Nanobody designs against a Rhizophagus HMG box protein

An asparagine in a loop of the target offered both its side chain and its backbone for hydrogen bonding to the starting nanobody. That target was a high mobility group box domain-containing protein from Rhizophagus. Every structure and outcome here reflects how a prediction model saw the interface, and none was measured in a laboratory.

Target sequence: MMNFQPGTDEEIVVNSTYNFNLDIEILLNTSFTPRRARHIQRLHLAYHPRPPNPFILYRKDKAVGPEFVGLKTSELSRRIADMWRNESAEVKDLFHALARMAKRRYWNTYNYH

Starting nanobody: EVQLVESGGGLVQAGGSLRLFCAASGFIDSGGAAAWLRQAPGKRREWVALINFQGRPTYADSVKDRFTISRDNAKNTVSLQMNSLKPEDTAIYFCARIFSVDDVLWGQGTQVTVSS

Modelled complex:
């Protein structure tokens, strides 16, 4: 059952001590980048992107960190999955909150356009 | 298309210092990580320093305590202070802005040559 409480999610994010590699706005955006957003926008009428889950957001942020520069995608994904499995409850709660916020933005994007 | 432009490279004696700068030719999002990488002749490109969105720097072991990366989000610039330079630091240095594993904006590179 989805539990959505907008003020609570924002409080979790604001109070977190997690050190983000990327701006949270980049993580919450359902488009990838200005260059990739232009390409996906041209194809938008063909499909809808799905909102990311908490692990996908965690991976996006970790993957641009210094420990993963230059690694092959398969090795990078495996190592980040291991890190996620061992993450603290606080960090998991953070990325669950971010995933709920991203899902809210997905809903607003595709229902109010 | 927006491009990153590096400056500050050149020839310097071992033990000397250089400061590299990286600026964009137009607007880019300030929200990604920024990095410096280098490529010596005949070698693969290696990372040198990274500064994340929240300002935390990380360095390759070979340059730790000699190099300092910094960013100015108001000017949307990135710099690399390189002290105690060694001949092994000779390379083309590239600036990068990293928004995802598949979305990296690169500069064309600036040559740094350290003579013994």
């Amino acid at each position: 059952m989805m539990n959505f409480q907008p003020g609570t999610d924002e409080e979790i994010v604001v109070n977190s001590t997690y050190n983000f590699n990327l701006d949270i706005e980049i993580l919450l955006n359902t488009s990838f980048t200005p260059r990739r957003a232009r390409h996906i926008q041209r194809l938008h009428l063909a499909y809808h992107p799905r909102p990311p889950n908490p692990f996908i957001l965690y991976r996006k942020d970790k993957a641009v960190g210094p420990e993963f520069v230059g690694l092959k995608t398969s090795e990078l994904s495996r190592r980040i999955a291991d890190m996620w499995r061992n993450e603290s409850a606080e960090v998991k709660d953070l990325f669950h909150a971010l995933a709920r916020m991203a899902k809210r933005r997905y809903w607003n994007t595709y229902n109010y356009h | 298309e927006v491009q990153l432009v590096e400056s500050g490279g050149g020839l310097v004696q071992a033990g000397g210092s250089l400061r590299l700068f990286c600026a964009a030719s137009g607007f880019i999002d300030s929200g990604g990580a920024a990095a410096w990488l280098r490529q010596a002749p005949g070698k693969r490109r290696e990372w040198v320093a990274l500064i994340n969105f929240q300002g935390r720097p990380t360095y390759a072991d070979s340059v730790k305590d000699r190099f300092t990366i910094s960013r100015d989000n108001a000017k949307n610039t990135v710099s690399l202070q390189m002290n105690s330079l060694k001949p092994e630091d000779t390379a083309i240095y590239f600036c990068a802005r990293i928004f995802s594993v598949d979305d990296v904006l690169w500069g064309q590179g600036t040559q740094v040559t350290v003579s013994s």

Residues were numbered sequentially along each chain, without an antibody numbering scheme. The asparagine, target Asn21, lay in a loop from Tyr18 to Asp23 that faced the binder's CDR1 and CDR2 loops. Nearby, target Ala63, Val64, Pro66 and Val69 formed a nonpolar patch that met CDR3, part of CDR2 and framework Trp47. Each design was made from the best one so far, called the template.

The first design combined Gly31→Asp in CDR1, Asn52→Leu and Gln54→Arg in CDR2, and Ile98→Asn in CDR3. Gly31 had shared a backbone hydrogen bond with target Asp23, Asn52 and Gln54 had hydrogen-bonded to the same loop, and Ile98 had rested on target Val64. The design ranked far worse, with no reliable placement on the target. Lost hydrogen bonds or an acid beside Asp23 could have contributed, but the replacements could not be separated.

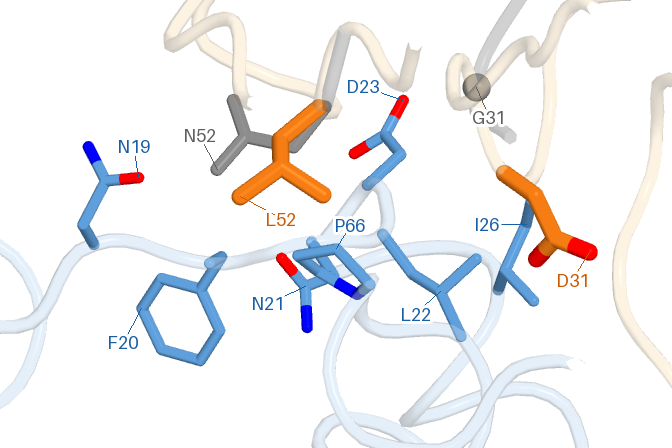
Binder Asn52→Leu and Gly31→Asp are laid onto the template's pose near target Asn19, Asn21 and Asp23, with old side chains gray, new ones orange and target residues blue. Dashes in these pictures mark polar contacts in a single prediction; the discussion ignores those that don't recur across predictions.

Next came Gly31→Ser with Phe53→Tyr. Gly31 had bonded to target Asp23, while Phe53 in CDR2 had paired its backbone with target Asn21 and lain against Leu22 and Asp23. Computed binding went down sharply, and the model settled on no clear pose. Both replacements added a hydroxyl near the target loop, and this design alone could not show which mattered.

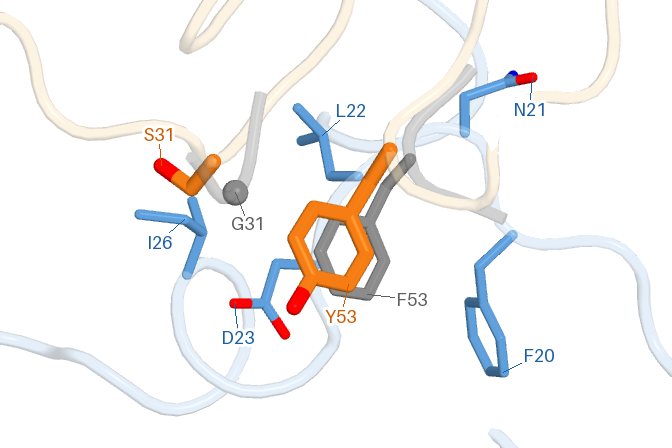
Binder Phe53→Tyr and Gly31→Ser are shown with target Asn21, Leu22 and Asp23.

Another design joined Gly31→Ser to Ile98→Val, Phe99→Trp and Leu105→Val in CDR3. Beyond the contacts of Gly31 and Ile98, Phe99 had grazed target Leu22, Ile26 and Val64, and Leu105 had made no lasting contact. The set was predicted to destabilize the complex greatly, leaving its geometry uncertain. The recurring serine was a suspect, though the CDR3 changes could also have hurt.

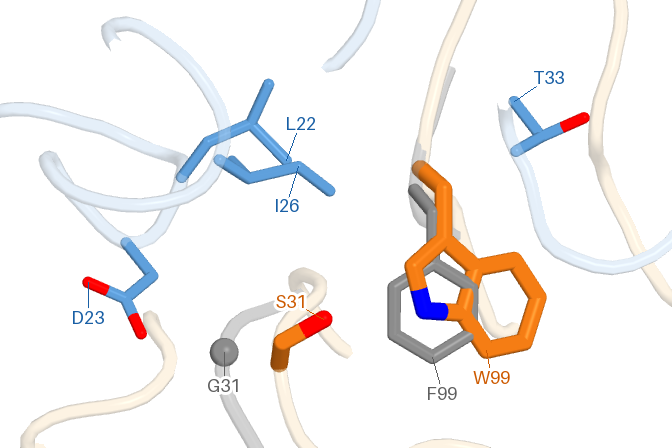
Binder Gly31→Ser and Phe99→Trp appear beside target Leu22, Asp23 and Ile26.

Gly31→Val was then paired with Asn52→Asp. Gly31 had held the backbone of target Asp23, and Asn52 had hydrogen-bonded to target Asn19, Asn21 and the backbone of Phe20. This design ranked far worse and gave no dependable pose. Aspartate keeps asparagine's shape but lacks its hydrogen bond donor, while valine adds bulk where there was none, so either could have disturbed the fit.

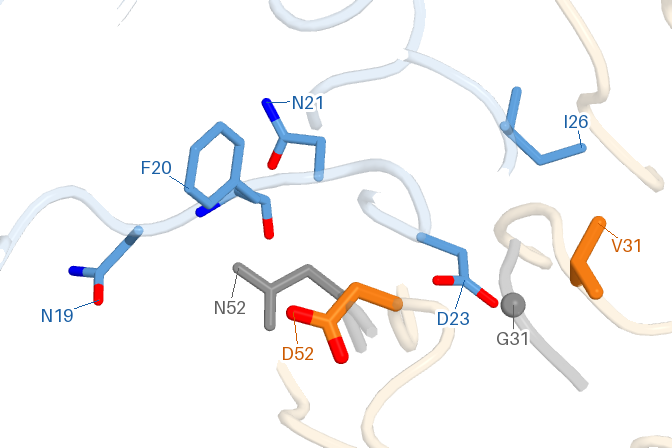
Binder Gly31→Val and Asn52→Asp are drawn with target Asn19, Phe20, Asn21 and Asp23.

Ile28→Val and Phe99→Tyr changed a CDR1 residue with no steady contact and the CDR3 ring that had only brushed target Leu22, Ile26 and Val64. Computed binding went up, and this design became the template. Tyr99 now packed against Ile26, on a target helix, while Val28 stayed out of contact. The firmer seating of the ring was the likelier reason, although neither replacement was tested alone.

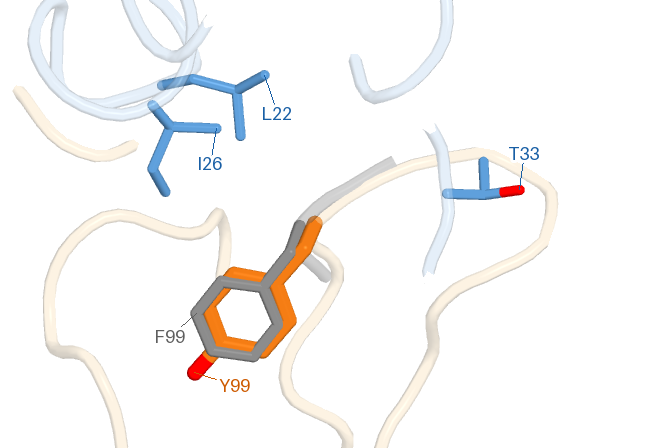
Binder Phe99→Tyr is shown near target Leu22, Ile26 and Thr33.

The following design carried Gly31→Asn and Ala33→Asn in CDR1. Gly31 had bonded to target Asp23, and Ala33 had just reached target Asn21, Leu22 and Val64. It ranked far below the template, with no trustworthy pose. Crowding at position 31 or a polar amide beside nonpolar Val64 might have been responsible.

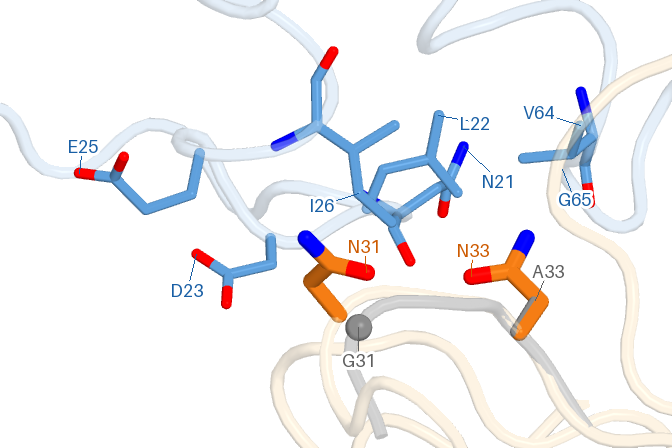
Binder Gly31→Asn and Ala33→Asn are laid onto the template's pose near target Asn21, Asp23 and Val64.

Ala33→Val, on its own, enlarged the methyl group that had skimmed target Asn21, Leu22 and Val64. The replacement was predicted to stabilize the complex and was carried forward. Val33 packed against both Asn21 and Val64, so its branched side chain probably filled a gap between the target's polar loop and its nonpolar patch.

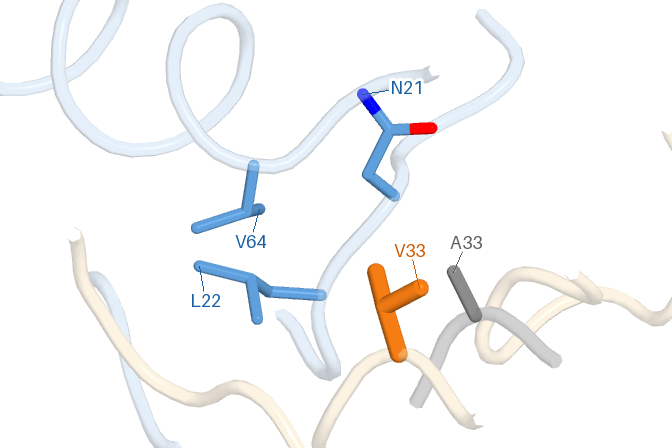
Binder Ala33→Val appears with target Asn21, Leu22 and Val64.

Gly32→Pro put a rigid ring at a CDR1 position that had lightly touched target Asn21, Leu22 and Ile26. Computed binding was essentially unchanged, and the template kept its glycine. Pro32 leaned on Ile26, binder Glu1 formed a salt bridge with target Arg38, and binder Tyr99 reached target Ser31 and Phe32. However, binder Gln54 lost its bond to the backbone of target Phe20, which may have offset those gains.

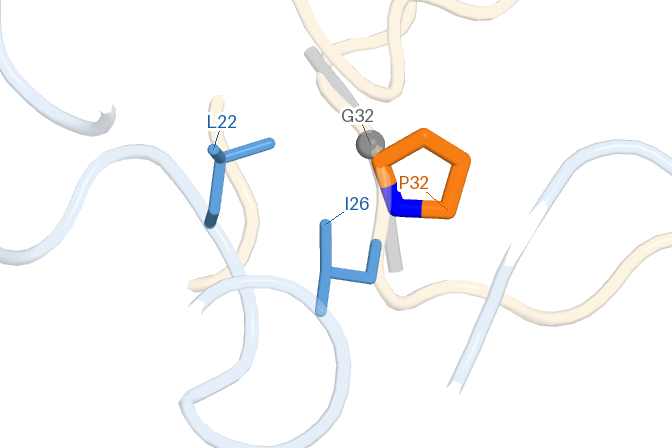
Binder Gly32→Pro is drawn beside target Leu22 and Ile26.

Gly31→Ser, Asn52→Arg, Ile98→Leu and Tyr99→Arg came together. The first two positions had hydrogen-bonded to the target loop, and the others had packed against target Val64 and Ile26, respectively. Computed binding fell steeply, and no convincing pose emerged. Long, charged arginines seemed poor substitutes for a compact amide and an aromatic ring, but the loss of Gly31 confounded that reading.

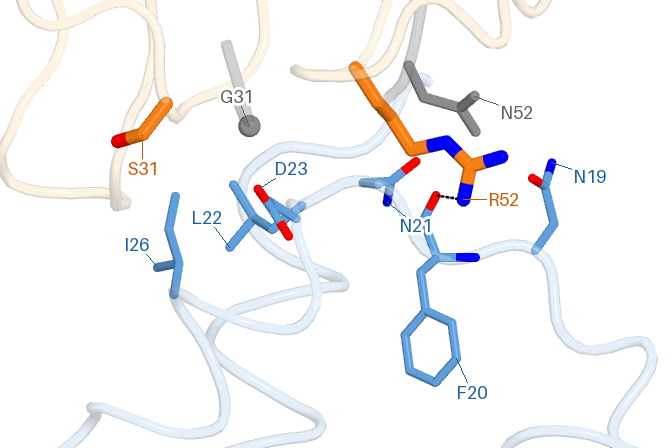
Binder Asn52→Arg and Gly31→Ser are shown with target Asn19, Asn21 and Asp23.

Phe53→Tyr was then made alone, at the residue that had paired with the backbone of target Asn21 and covered Leu22 and Asp23. The design ranked about level with the template and was not adopted. Tyrosine kept the same contacts, suggesting that its hydroxyl was tolerated but added little. This pointed to Gly31→Ser as the trouble in their earlier pairing.

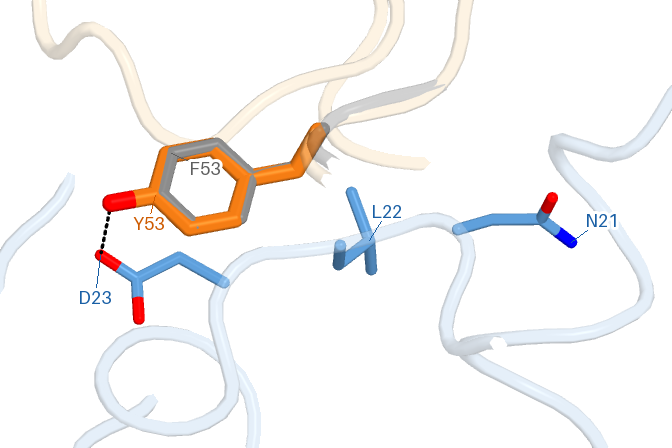
Binder Phe53→Tyr appears against target Asn21, Leu22 and Asp23.

Val104→Thr altered a CDR3 residue that had no consistent contact with the target. The ranking hardly moved, and valine stayed. Thr104 only grazed target Arg35, probably too marginal an encounter for the new hydroxyl to matter.

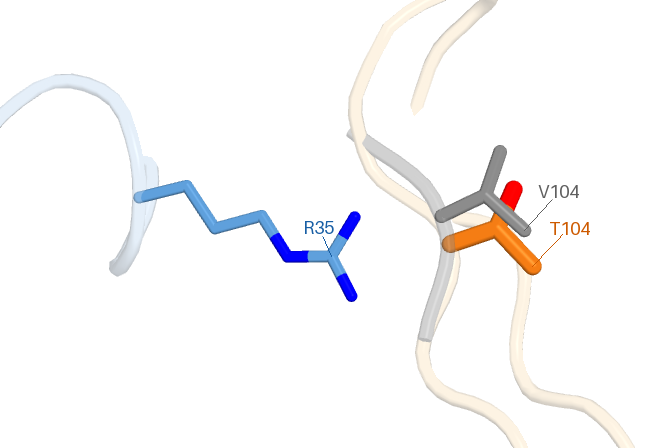
Binder Val104→Thr is shown near target Arg35.

The next design combined Arg56→Lys and Thr58→Asn in CDR2 with Ile98→Phe and Asp102→Asn in CDR3. Arg56 had rested on target Asn19, Thr58 on Pro66 and Ile98 on Val64, while Asp102 had brushed target Arg35. It ranked better, and all four replacements entered the template. Lys56 and Asn58 kept the same partners, and Asn102 had no steady contact. Phe98 spanned both Val64 and Val69, so wider coverage of the nonpolar patch was a plausible contribution, though this design could not assign the credit.

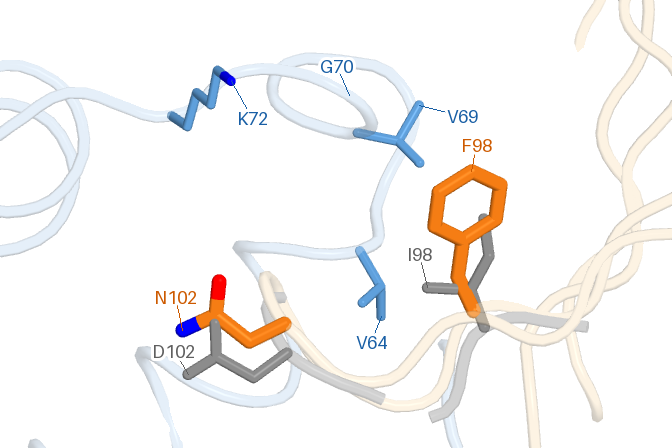
Binder Ile98→Phe and Asp102→Asn are drawn with target Val64, Val69, Gly70 and Lys72.

Asp29→Ser, Gly31→Ser, Asn52→Lys and Ser100→Asn followed. Asp29 in CDR1 had sat near the like charge of target Asp23, Gly31 and Asn52 had bonded to the target loop, and Ser100 in CDR3 had skimmed target Lys60 and Val64. The combination was predicted to destabilize the complex severely, and the binder could not be placed with confidence. Any relief of charge repulsion was apparently outweighed, perhaps by the changes at positions 31 and 52.

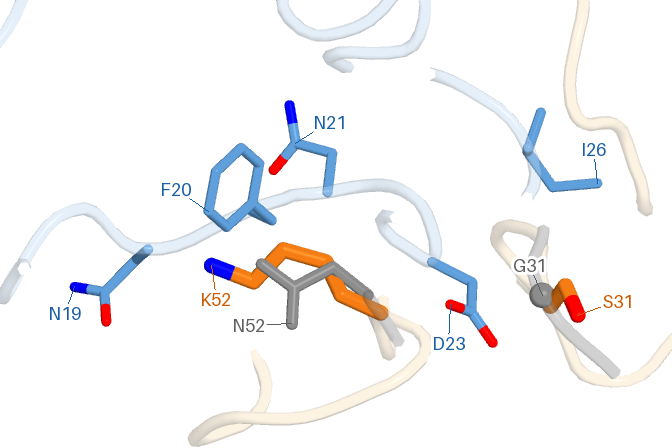
Binder Gly31→Ser and Asn52→Lys appear near target Asn19, Asn21 and Asp23.

Another set comprised Val28→Thr, Val33→Asn, Gln54→Arg and Tyr99→Pro. Val28 had been out of contact, Val33 had packed against target Asn21 and Val64, Gln54 had bonded to target Asn19 and Phe20, and Tyr99 had lain on target Ile26. Computed binding went far down, with no reliable pose. Gly31 was intact here, so lost packing, lost hydrogen bonds or a proline distorting CDR3 were candidate causes.

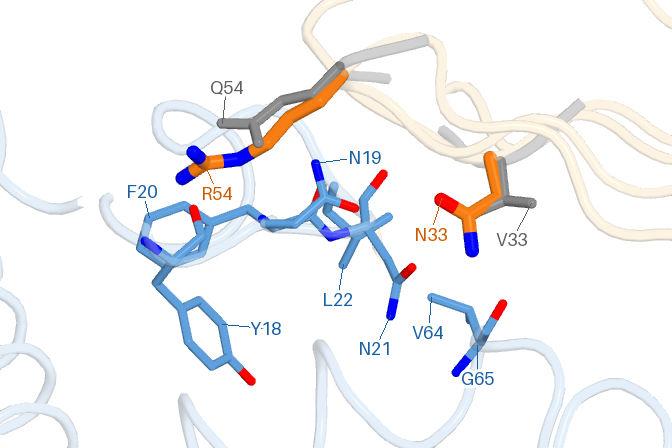
Binder Gln54→Arg and Val33→Asn are laid onto the template's pose near target Asn19, Phe20, Asn21 and Val64.

Asp29→Leu and Asn58→His replaced the acid near target Asp23 and the amide resting on target Pro66. The design ranked worse and was set aside. Leu29 made no steady contact, and His58 still met Pro66. The contacts did not explain the decline, but removing a like-charge pair had not guaranteed a gain.

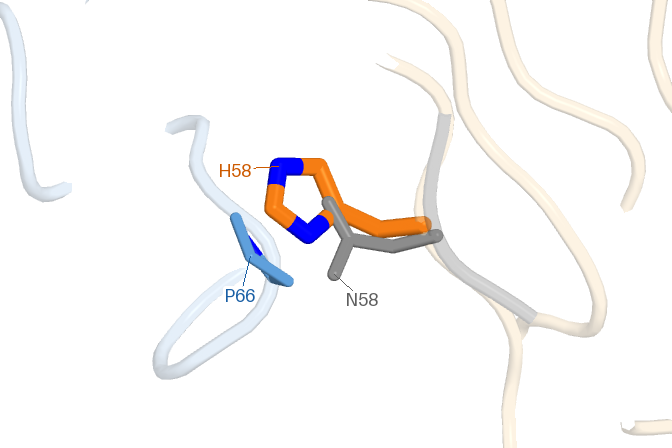
Binder Asn58→His is shown beside target Pro66.

Gly31→Val, by itself, changed the residue whose backbone had bonded to target Asp23. Computed binding dropped sharply. Val31 lost that bond and all steady contact, and new packing of binder Ser30 on target Ile26 did not compensate. Glycine probably allowed a close approach or a backbone shape that side chains hinder, which fitted the poor ranking of every design carrying serine, aspartate, asparagine or valine there.

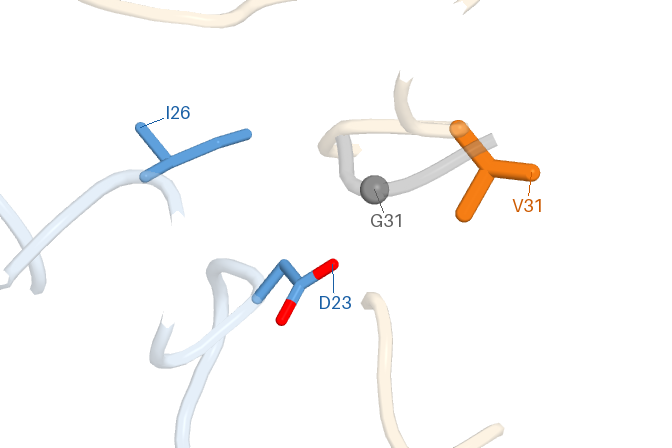
Binder Gly31→Val is drawn with target Asp23 and Ile26.

Val33→Trp and Ser100→Phe introduced aromatic rings where valine had packed against target Asn21 and Val64 and serine had just reached target Lys60 and Val64. The pair ranked far worse, and its pose was unresolved. A space that suited valine was probably too small for tryptophan, although Phe100 could also have crowded the target helix.

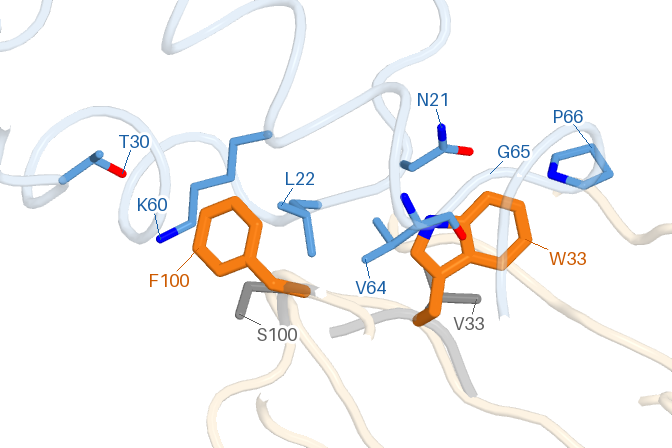
Binder Val33→Trp and Ser100→Phe are laid onto the template's pose near target Asn21, Lys60 and Val64.

Asn58→Thr restored the starting residue where asparagine had lain against target Pro66. The reversal was predicted to destabilize the complex, so asparagine stayed. Thr58 still touched Pro66, but binder Trp47 lost its packing on target Val69. Asn58 thus mattered in this template, possibly by letting the neighboring framework tryptophan settle onto the patch.

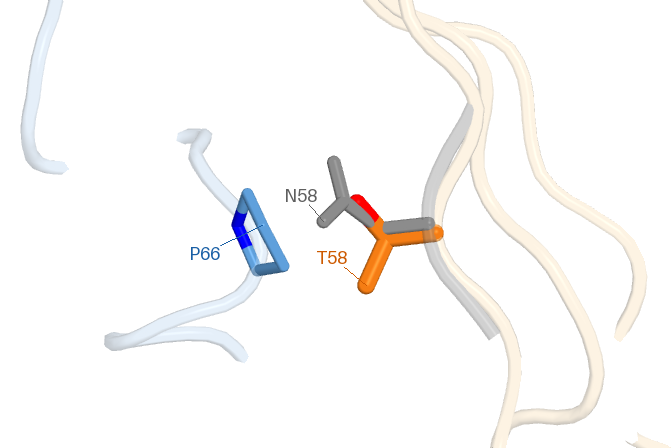
Binder Asn58→Thr appears next to target Pro66.

The best design overall carried Ile28→Val, Ala33→Val, Arg56→Lys, Thr58→Asn, Ile98→Phe, Phe99→Tyr and Asp102→Asn. It ranked far better than the start, and its interface was predicted with confidence.

Final nanobody: EVQLVESGGGLVQAGGSLRLFCAASGFVDSGGVAAWLRQAPGKRREWVALINFQGKPNYADSVKDRFTISRDNAKNTVSLQMNSLKPEDTAIYFCARFYSVNDVLWGQGTQVTVSS

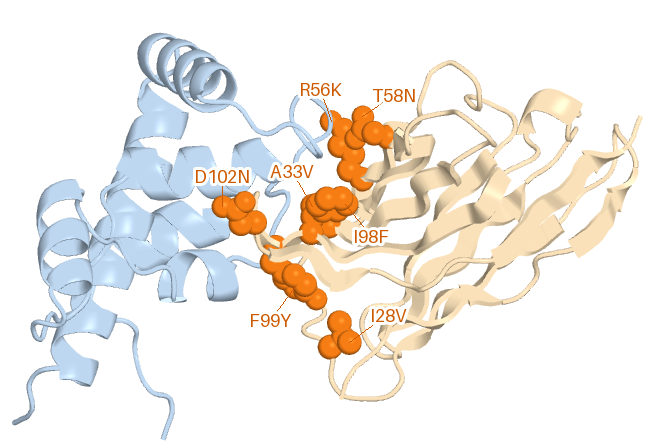
The whole final complex is shown with the target pale blue, the binder pale orange and the side chains that differ from the start as orange spheres.

Against the target's loop from Asn19 to Asp23, the predictions favored keeping the starting hydrogen bonds. That meant glycine at binder position 31 and an aromatic ring at 53, where phenylalanine and tyrosine served about equally. The amides of binder Asn52 and Gln54 also looked worth keeping, although they were only ever replaced alongside other residues.

Against the target's nonpolar surfaces, the predictions favored closely fitted packing. The best arrangement had a small branched side chain at binder position 33 between target Asn21 and Val64, phenylalanine at 98 across target Val64 and Val69, and tyrosine at 99 on target Ile26. Binder Trp47 and Leu50 covered target Pro66 and Val69, with asparagine preferred to threonine at 58. The clearest thing to avoid was a side chain at 31, followed, on the weaker evidence of combined replacements, by polar or very bulky residues at 33 and charged ones at 52 or 54.